Interface swaps in a minibinder against a Polaribacter C40 family peptidase

The target was a C40 family peptidase from Polaribacter, belonging to a family of cysteine peptidases best known for cutting bacterial cell-wall peptides. The structures and outcomes below are all a prediction model's reading of the interface; none was measured at the bench.

Target sequence: MRKWYIVLLILSLVITSCSSTKNVNNSSRKRVNKTVSKVDRVVANALKYEGVKYRFGGTTTKGMDCSGIVYVSYLEENIQLPRISRDMAKRGRKIALKKAKKGDLLFFKTSKKGRGINHVGLIIAVSNGSIRFIHATTSKGVIISDLSQKYWKNAYVKTNRIL

The binder was a minibinder of 86 residues.

Starting design: MADDREVFVFPDEDADGEEGLFFSFEEDDVGEVLGAYDPETKELYVVDAAKGIDRVIDLVEAGVDLDDLDALKEVFREAARELLAQ

Co-folded model of the target and the binder:
Amino acid sequence: MRKWYIVLLILSLVITSCSSTKNVNNSSRKRVNKTVSKVDRVVANALKYEGVKYRFGGTTTKGMDCSGIVYVSYLEENIQLPRISRDMAKRGRKIALKKAKKGDLLFFKTSKKGRGINHVGLIIAVSNGSIRFIHATTSKGVIISDLSQKYWKNAYVKTNRIL
Amino acid sequence: MADDREVFVFPDEDADGEEGLFFSFEEDDVGEVLGAYDPETKELYVVDAAKGIDRVIDLVEAGVDLDDLDALKEVFREAARELLAQ
């Protein structure tokens, strides 16, 4: 009598467990139905180039410059930006740094020879005051940096939003 | 027809402040085919980014006078014509 009582309880729990499969399918449909934003696609386009060597004027895996990676990442989403960083800085709208989001452009002045913007990066993540961006550097090619790094913090000029 | 196309030149600095030149058939830097001259490497890089095609030209091997801007523009026209035809 006691053994049959336990078996009946286990069978009812197993039937209840079958309804959990519907919840898994519902979660899978939500993930499948989640739209990838244009901003997410631009960032994904840029991330493919991490590790590409530096080349002045470059826009391919054969080599890239700072504006080149931004230029092609937006171009793949049918958004044509100017090719050079100082002209890119004239597009979109200025965003306060504390309001920066993934997809925004960070503009820098890294040289004392010129008086203006000569470098650009694409924000890939913003979390708890950390701003990470992808860019092509002359020394390391395409890398991800953090804006809290003193060199980049001191070179920072402004943030623009294209999308 | 390449000889009739005006070529516009846009100076630009790299992150180290070294200046190169961009070339376009458009008055701004948004043309389909763009050229980039790097005076350190002495190369002209010509690209159609939308098609994912490019060409690298060693200007020293080509015998180009690097101080002659019209010569640089002509190398750009020729290479751009080749990419546009693809």

In the modelled complex, the binder's F22 packed against the target's F56, G57, R83 and I84, while A36 and D38 also lay on F56. Acidic binder residues faced basic target residues: D12 paired with R86, E43 with R55 and D54 with K62. The loop holding D14, A15 and D16 ran past T110, N118 and T138, and D29 bonded to the R83 and I84 stretch. This design was the first running best.

1. Trial 1 made the swap D14N in the binder's first loop. D14 had given a backbone hydrogen bond to the target's N118 and packed on T138. Predicted binding strength for the D14N variant seemed level with the running best, which was retained. N14 repeated both contacts. The likely reason is that the backbone bond did not depend on the side chain, and that asparagine is nearly the same size as aspartate.

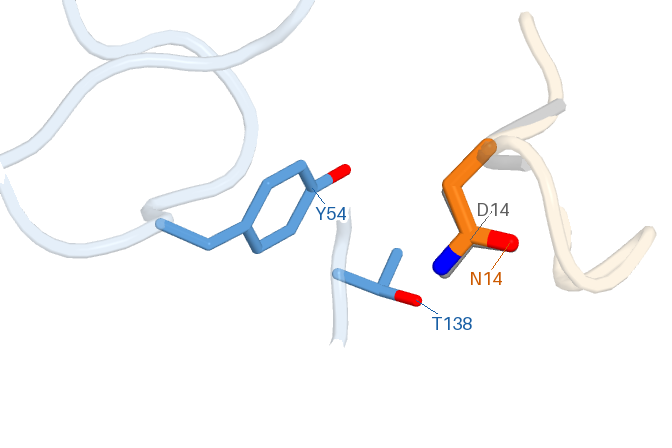
Close-up of D14N, with the old side chain in gray, the new one in orange and the target's Y54 and T138 in blue. In every panel, a dashed line is a polar contact in that particular model; the text counts only contacts that most of the models share.

2. Trial 2 tested D29M, in a binder loop. D29 had packed on the target's P82, R83 and D87, shared a backbone-to-backbone hydrogen bond with R83, and used its side chain to bond to the backbone of R83 and I84. The D29M variant was predicted to lose affinity, and D29 stayed. M29 only packed on R83 and I84. Methionine cannot replace a carboxylate's hydrogen bonds, which probably outweighed any relief from moving a negative charge away from D87.

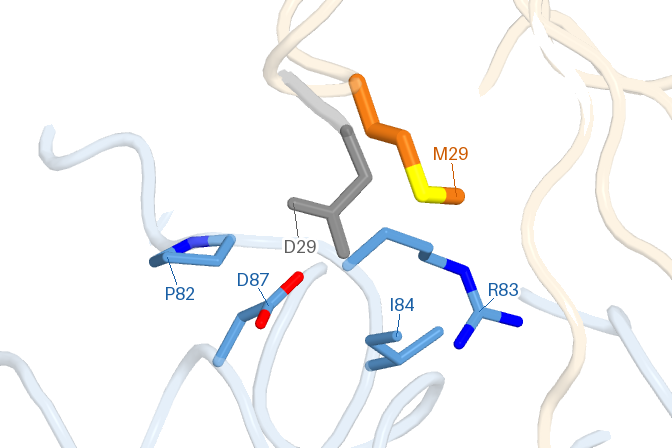
Close-up of D29M with the target's P82, R83, I84 and D87.

3. Trial 3 shortened a loop side chain by one carbon, E13D. E13 had made only light contact with the target's S111, K113, G114 and N118. After E13D, the binder was predicted to hold on to the target more loosely than the running best did, so the swap was dropped. D13 gained a salt bridge with R115 and a hydrogen bond to its backbone, but neighbors D14 and D16 no longer packed on T138. The shorter side chain may have reached its new partner only at the expense of those contacts.

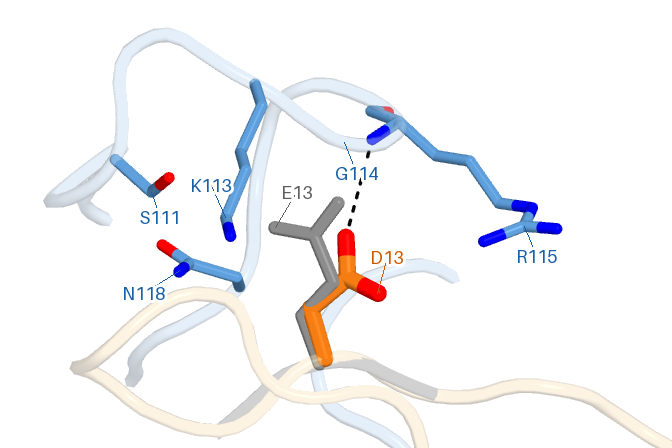
Close-up of E13D with the target's S111, K113, G114, R115 and N118.

4. Trial 4 joined two swaps, A15N/V47T. A15, in the first loop, had given a backbone hydrogen bond to the target's T110; V47, on the fourth strand, had lightly touched G57 and T59. Our calculations indicated that A15N/V47T strongly disfavored complex formation with the target, and neither swap was kept. The model placed neither new side chain reliably, so the contacts offer no explanation, and the pair does not show which swap was at fault.

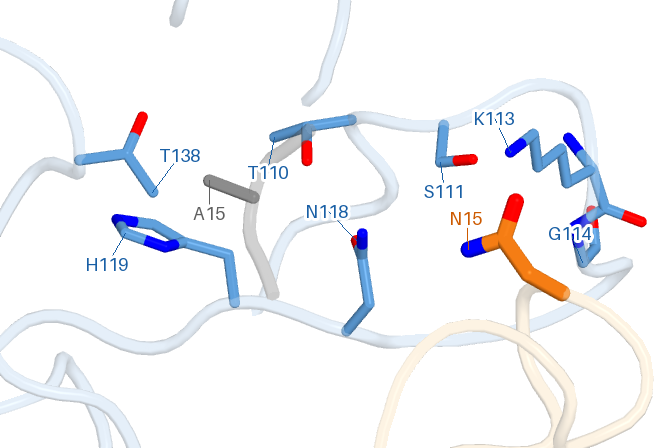
Close-up of A15N, the variant laid onto the earlier design's pose, with the target's T110, S111, K113, G114, N118, H119 and T138.

5. Trial 5 lengthened an acidic side chain on the fifth strand, D54E. D54 had formed a salt bridge with the target's K62, packed on it, and hydrogen-bonded to T60. With D54E, the binder was expected to bind just as tightly, and the running best was unchanged. E54 paired with R55 instead of K62. The negative charge was preserved and found another basic partner, which may be why little was lost.

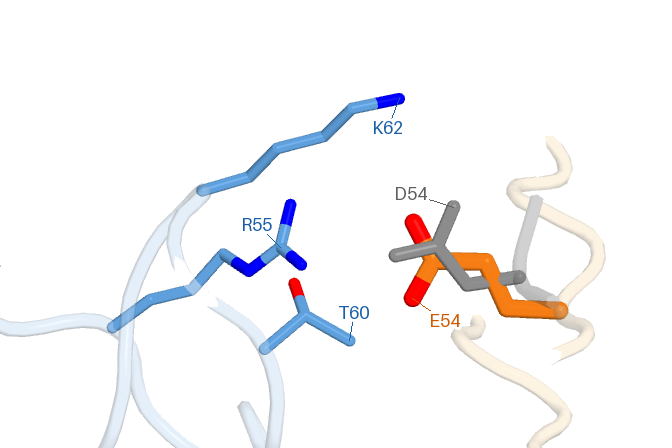
Close-up of D54E with the target's R55, T60 and K62.

6. Trial 6 replaced a fourth-strand aromatic, Y45L. Y45 had packed on the target's R55, G57 and G58 and hydrogen-bonded to T60. Swapped into the running best, the Y45L change was predicted to boost binding to the target, and it was carried forward. L45 packed on R55 and G57 without the bond to T60. Elsewhere, D12 now packed on F56 and D29 on I84, while V30 lost its packing on Q80. A smaller, wholly apolar side chain perhaps suited this spot better, though the contacts do not settle it.

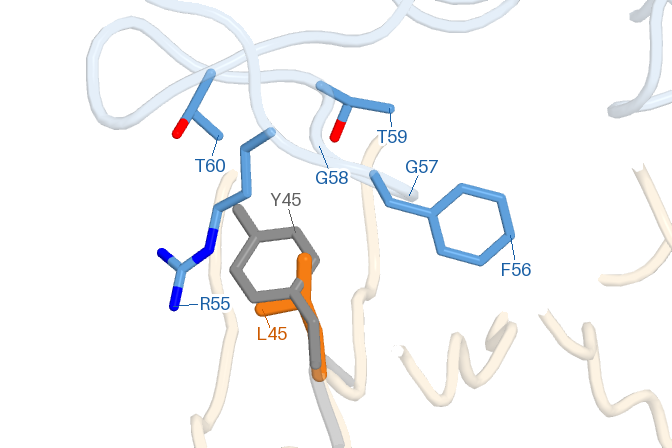
Close-up of Y45L with the target's R55, F56, G57, G58, T59 and T60.

7. Trial 7 repeated D14N, now beside L45. As before, D14 had given a backbone hydrogen bond to the target's N118 and packed on T138. Predicted binding strength for the D14N variant seemed level with the running best, and D14 remained. N14 again made both contacts. D12 lost its salt bridge with R86, while E13 came to pack on N118. The likeness in size between the two side chains again offers a plausible reason.

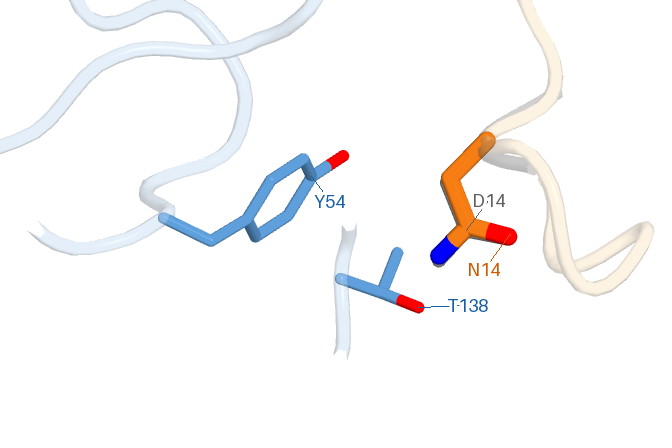
Close-up of D14N in the later design, with the target's Y54 and T138.

8. Trial 8 combined G17K/L21M. G17, in a loop, had lightly touched the target's S111 and K113; L21, on the second strand, had grazed F56. The G17K/L21M variant of the binder was predicted to lose a great deal of affinity, and both swaps were discarded. K17 found no lasting contact and M21 still only grazed F56, while P11 lost its backbone bond to R86 and D12 its packing on F56 and I84. A lysine near K113 may have been repelled, but the pair leaves the cause open.

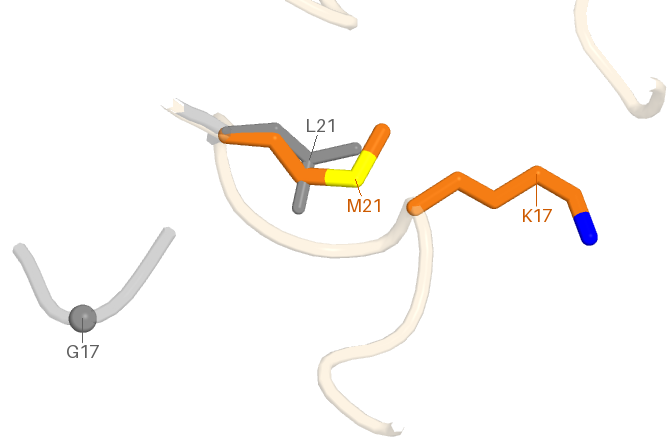
Close-up of G17K/L21M, the old binder laid onto the new pose, with no target residue close enough to be drawn.

9. Trial 9 removed a charge but kept the side chain's length, E13Q. In the running best, E13 packed on the target's G114. After E13Q, the binder was predicted to hold on to the target about as tightly as the running best did, and E13 stayed. Q13 made slight contact with K113, G114 and N118. The similar size of glutamine is a likely reason, and it suggests that the charge mattered little here.

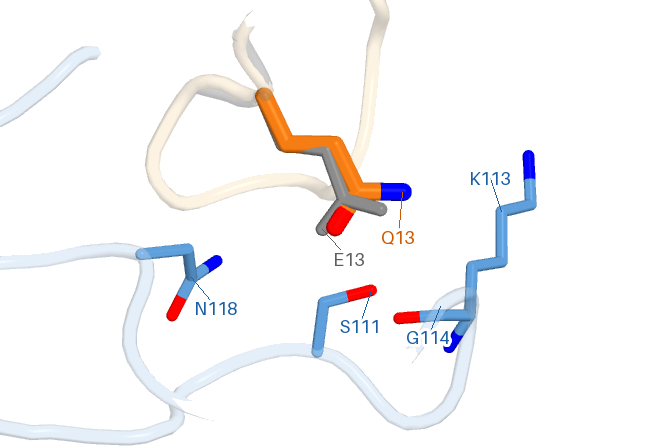
Close-up of E13Q with the target's S111, K113, G114 and N118.

10. Trial 10 paired E13K/D16I in the first loop. E13 had packed on the target's G114, and D16 had both packed on and hydrogen-bonded to T138. Our calculations indicated that E13K/D16I strongly disfavored complex formation with the target, and neither swap was carried forward. Neither new side chain was placed reliably. Lysine would have brought positive charge toward K113, and isoleucine could not have kept a side-chain hydrogen bond to T138; either might have contributed.

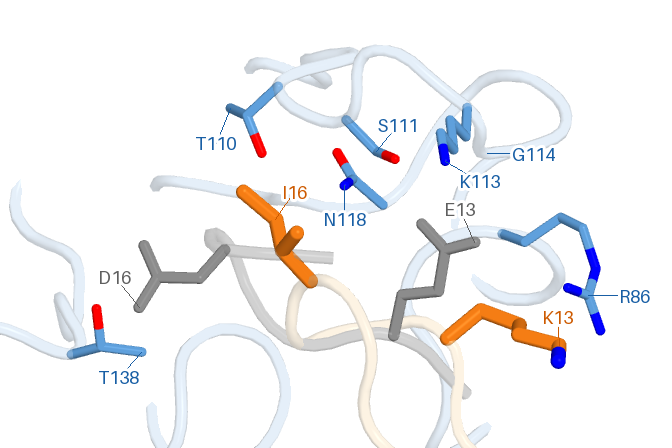
Close-up of E13K/D16I with the target's R86, T110, S111, K113, G114, N118 and T138.

11. Trial 11 combined G17T/E43L. G17 had lightly touched the target's S111 and K113, and E43, on the fourth strand, had formed a salt bridge with R55. With G17T/E43L, the binder was expected to bind far less tightly, and the running best stood. The model gave no dependable position for either new residue. Leucine cannot pair with R55 as glutamate did, which may have hurt, but the share due to G17T is unknown.

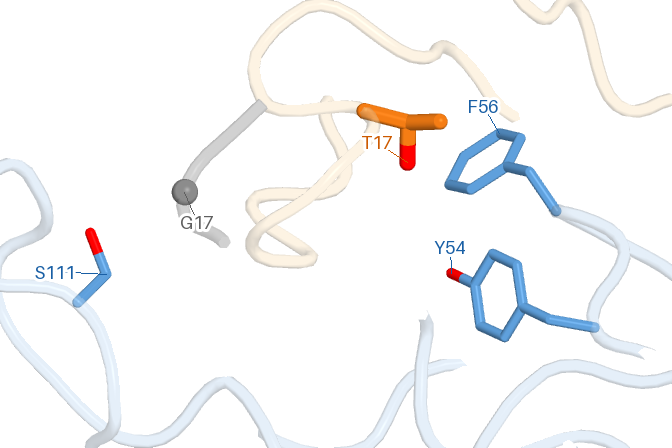
Close-up of G17T, the variant laid onto the earlier design's pose, with the target's Y54, F56 and S111.

12. Trial 12 put an aromatic on the first strand, D12Y. D12 had packed on the target's F56 and I84 and formed a salt bridge with R86. Swapped into the running best, the D12Y change was predicted to impair binding to the target, and D12 was retained. Y12 still packed on F56 and I84, but the salt bridge was gone, as were D14's packing on T138 and E43's pairing with R55. Tyrosine's bulk may have disturbed the surrounding contacts.

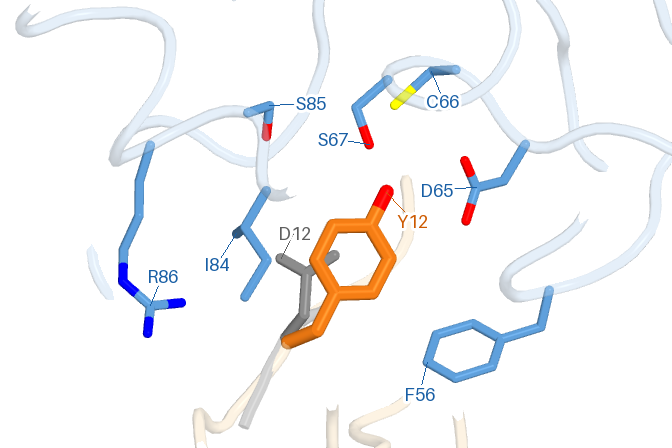
Close-up of D12Y with the target's F56, D65, C66, S67, I84, S85 and R86.

13. Trial 13 tested D38T on the third strand, where D38 had packed on the target's F56. Predicted binding strength for the D38T variant seemed level with the running best, which was left as it was. T38 packed on F56 too, and G31 gained a backbone hydrogen bond to Q80. Since aspartate had no charged partner here, a small neutral side chain could probably do the same job.

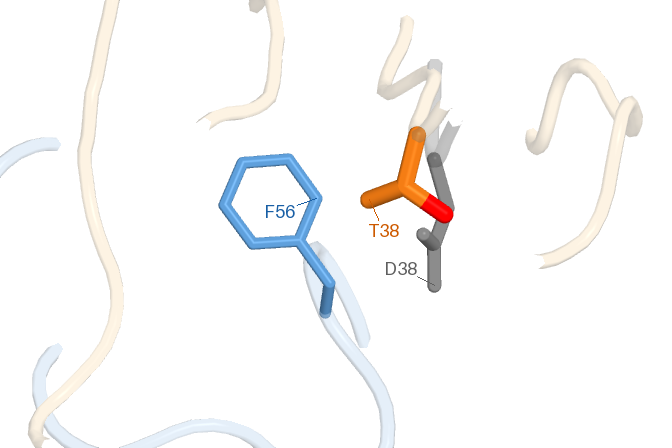
Close-up of D38T with the target's F56.

14. Trial 14 joined D12S/A15N. D12 had packed on the target's F56 and I84 and paired with R86; A15 had given a backbone hydrogen bond to T110. The D12S/A15N variant of the binder was predicted to gain affinity, and both swaps were carried forward with L45. S12 kept its packing but not the salt bridge. N15 hydrogen-bonded to Y54 and packed on F56, while D14 left N118 and T138 for C66, S67 and S85. The new polar contacts may have repaid the lost charge pair, though neither swap was tested alone in this design.

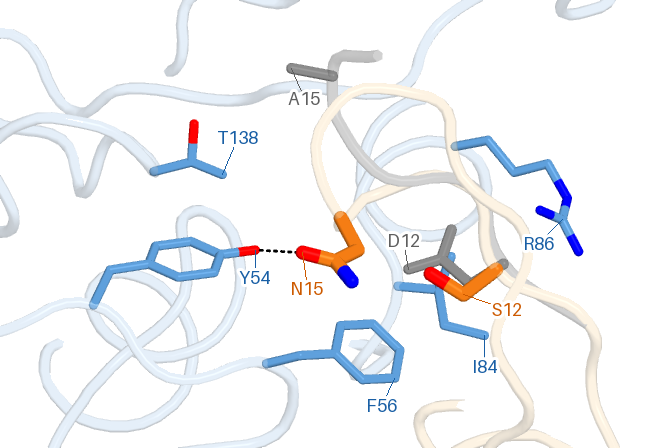
Close-up of D12S/A15N, the old binder laid onto the new pose, with the target's Y54, F56, I84, R86 and T138.

15. Trial 15 placed two basic residues on the fourth strand, L45R/V47K. L45 had packed on the target's R55 and G57, and V47 had lightly touched G57 and T59. After L45R/V47K, the binder was predicted to hold on to the target far more loosely than the running best did, and both swaps were rejected. K47 packed on and hydrogen-bonded to T59, but R45 sat near R55. Repulsion between the two arginines is a likely contributor, although the swaps were not separated.

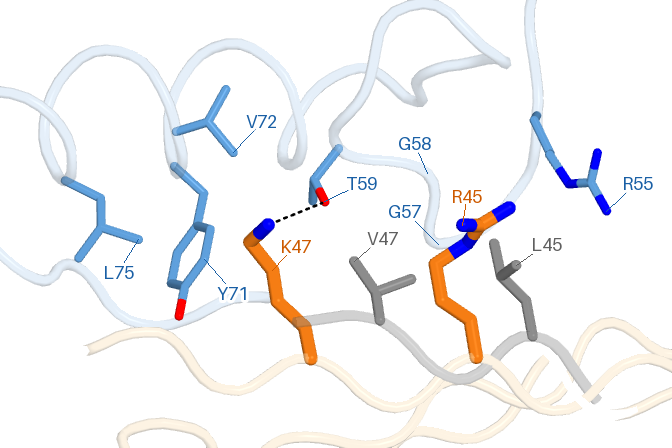
Close-up of L45R/V47K with the target's R55, G57, G58, T59, Y71, V72 and L75.

16. Trial 16 added a methyl group in a loop, G31A. G31 had given a backbone hydrogen bond to the target's Y71. Our calculations indicated that G31A was neutral toward complex formation with the target, and G31 stayed. A31 kept the bond to Y71 and made another to Q80. Alanine is still small, and the contact came from the backbone, so the swap probably changed little of importance.

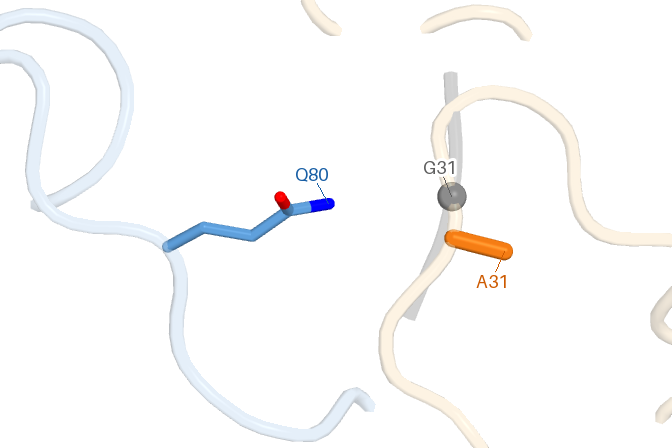
Close-up of G31A with the target's Q80.

The overall best was therefore the design from trial 14, which carried Y45L, D12S and A15N and was predicted to bind more tightly than the starting design.

Final design: MADDREVFVFPSEDNDGEEGLFFSFEEDDVGEVLGAYDPETKELLVVDAAKGIDRVIDLVEAGVDLDDLDALKEVFREAARELLAQ

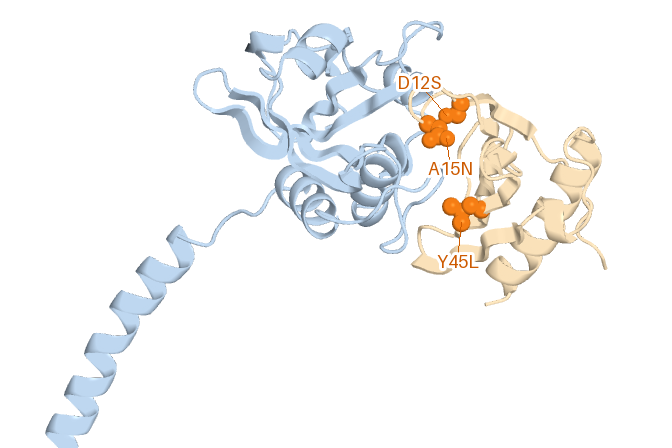
The whole final complex, with the target in pale blue, the binder in pale orange and the side chains that differ from the start as orange spheres.

What the predictions favored was a binder that covered the target's F56 and I84, met its basic residues with acid, and kept its loops compact. F22 carried much of the apolar contact in the final model, helped by A36, D38 and S12 on F56. Position 12 called for a small side chain: serine did well alongside A15N, while tyrosine did not. Position 45 favored leucine, and a basic residue near R55 is best avoided there.

D29 was worth keeping for its hydrogen bonds to the R83 and I84 backbone. An acid at position 54 suited the R55 and K62 region, and either length served. Position 13 accepted glutamate or glutamine, but not the shorter aspartate. Positions 31 and 38 tolerated small changes, as did position 14 before its contacts moved in trial 14.

Other lessons are less certain. Asparagine at position 15 appeared in both a failed pair and a successful one, so its value may depend on its companions. Changes at G17 and V47 came only in pairs that fared far worse, which argues for caution there without proving that either residue is essential.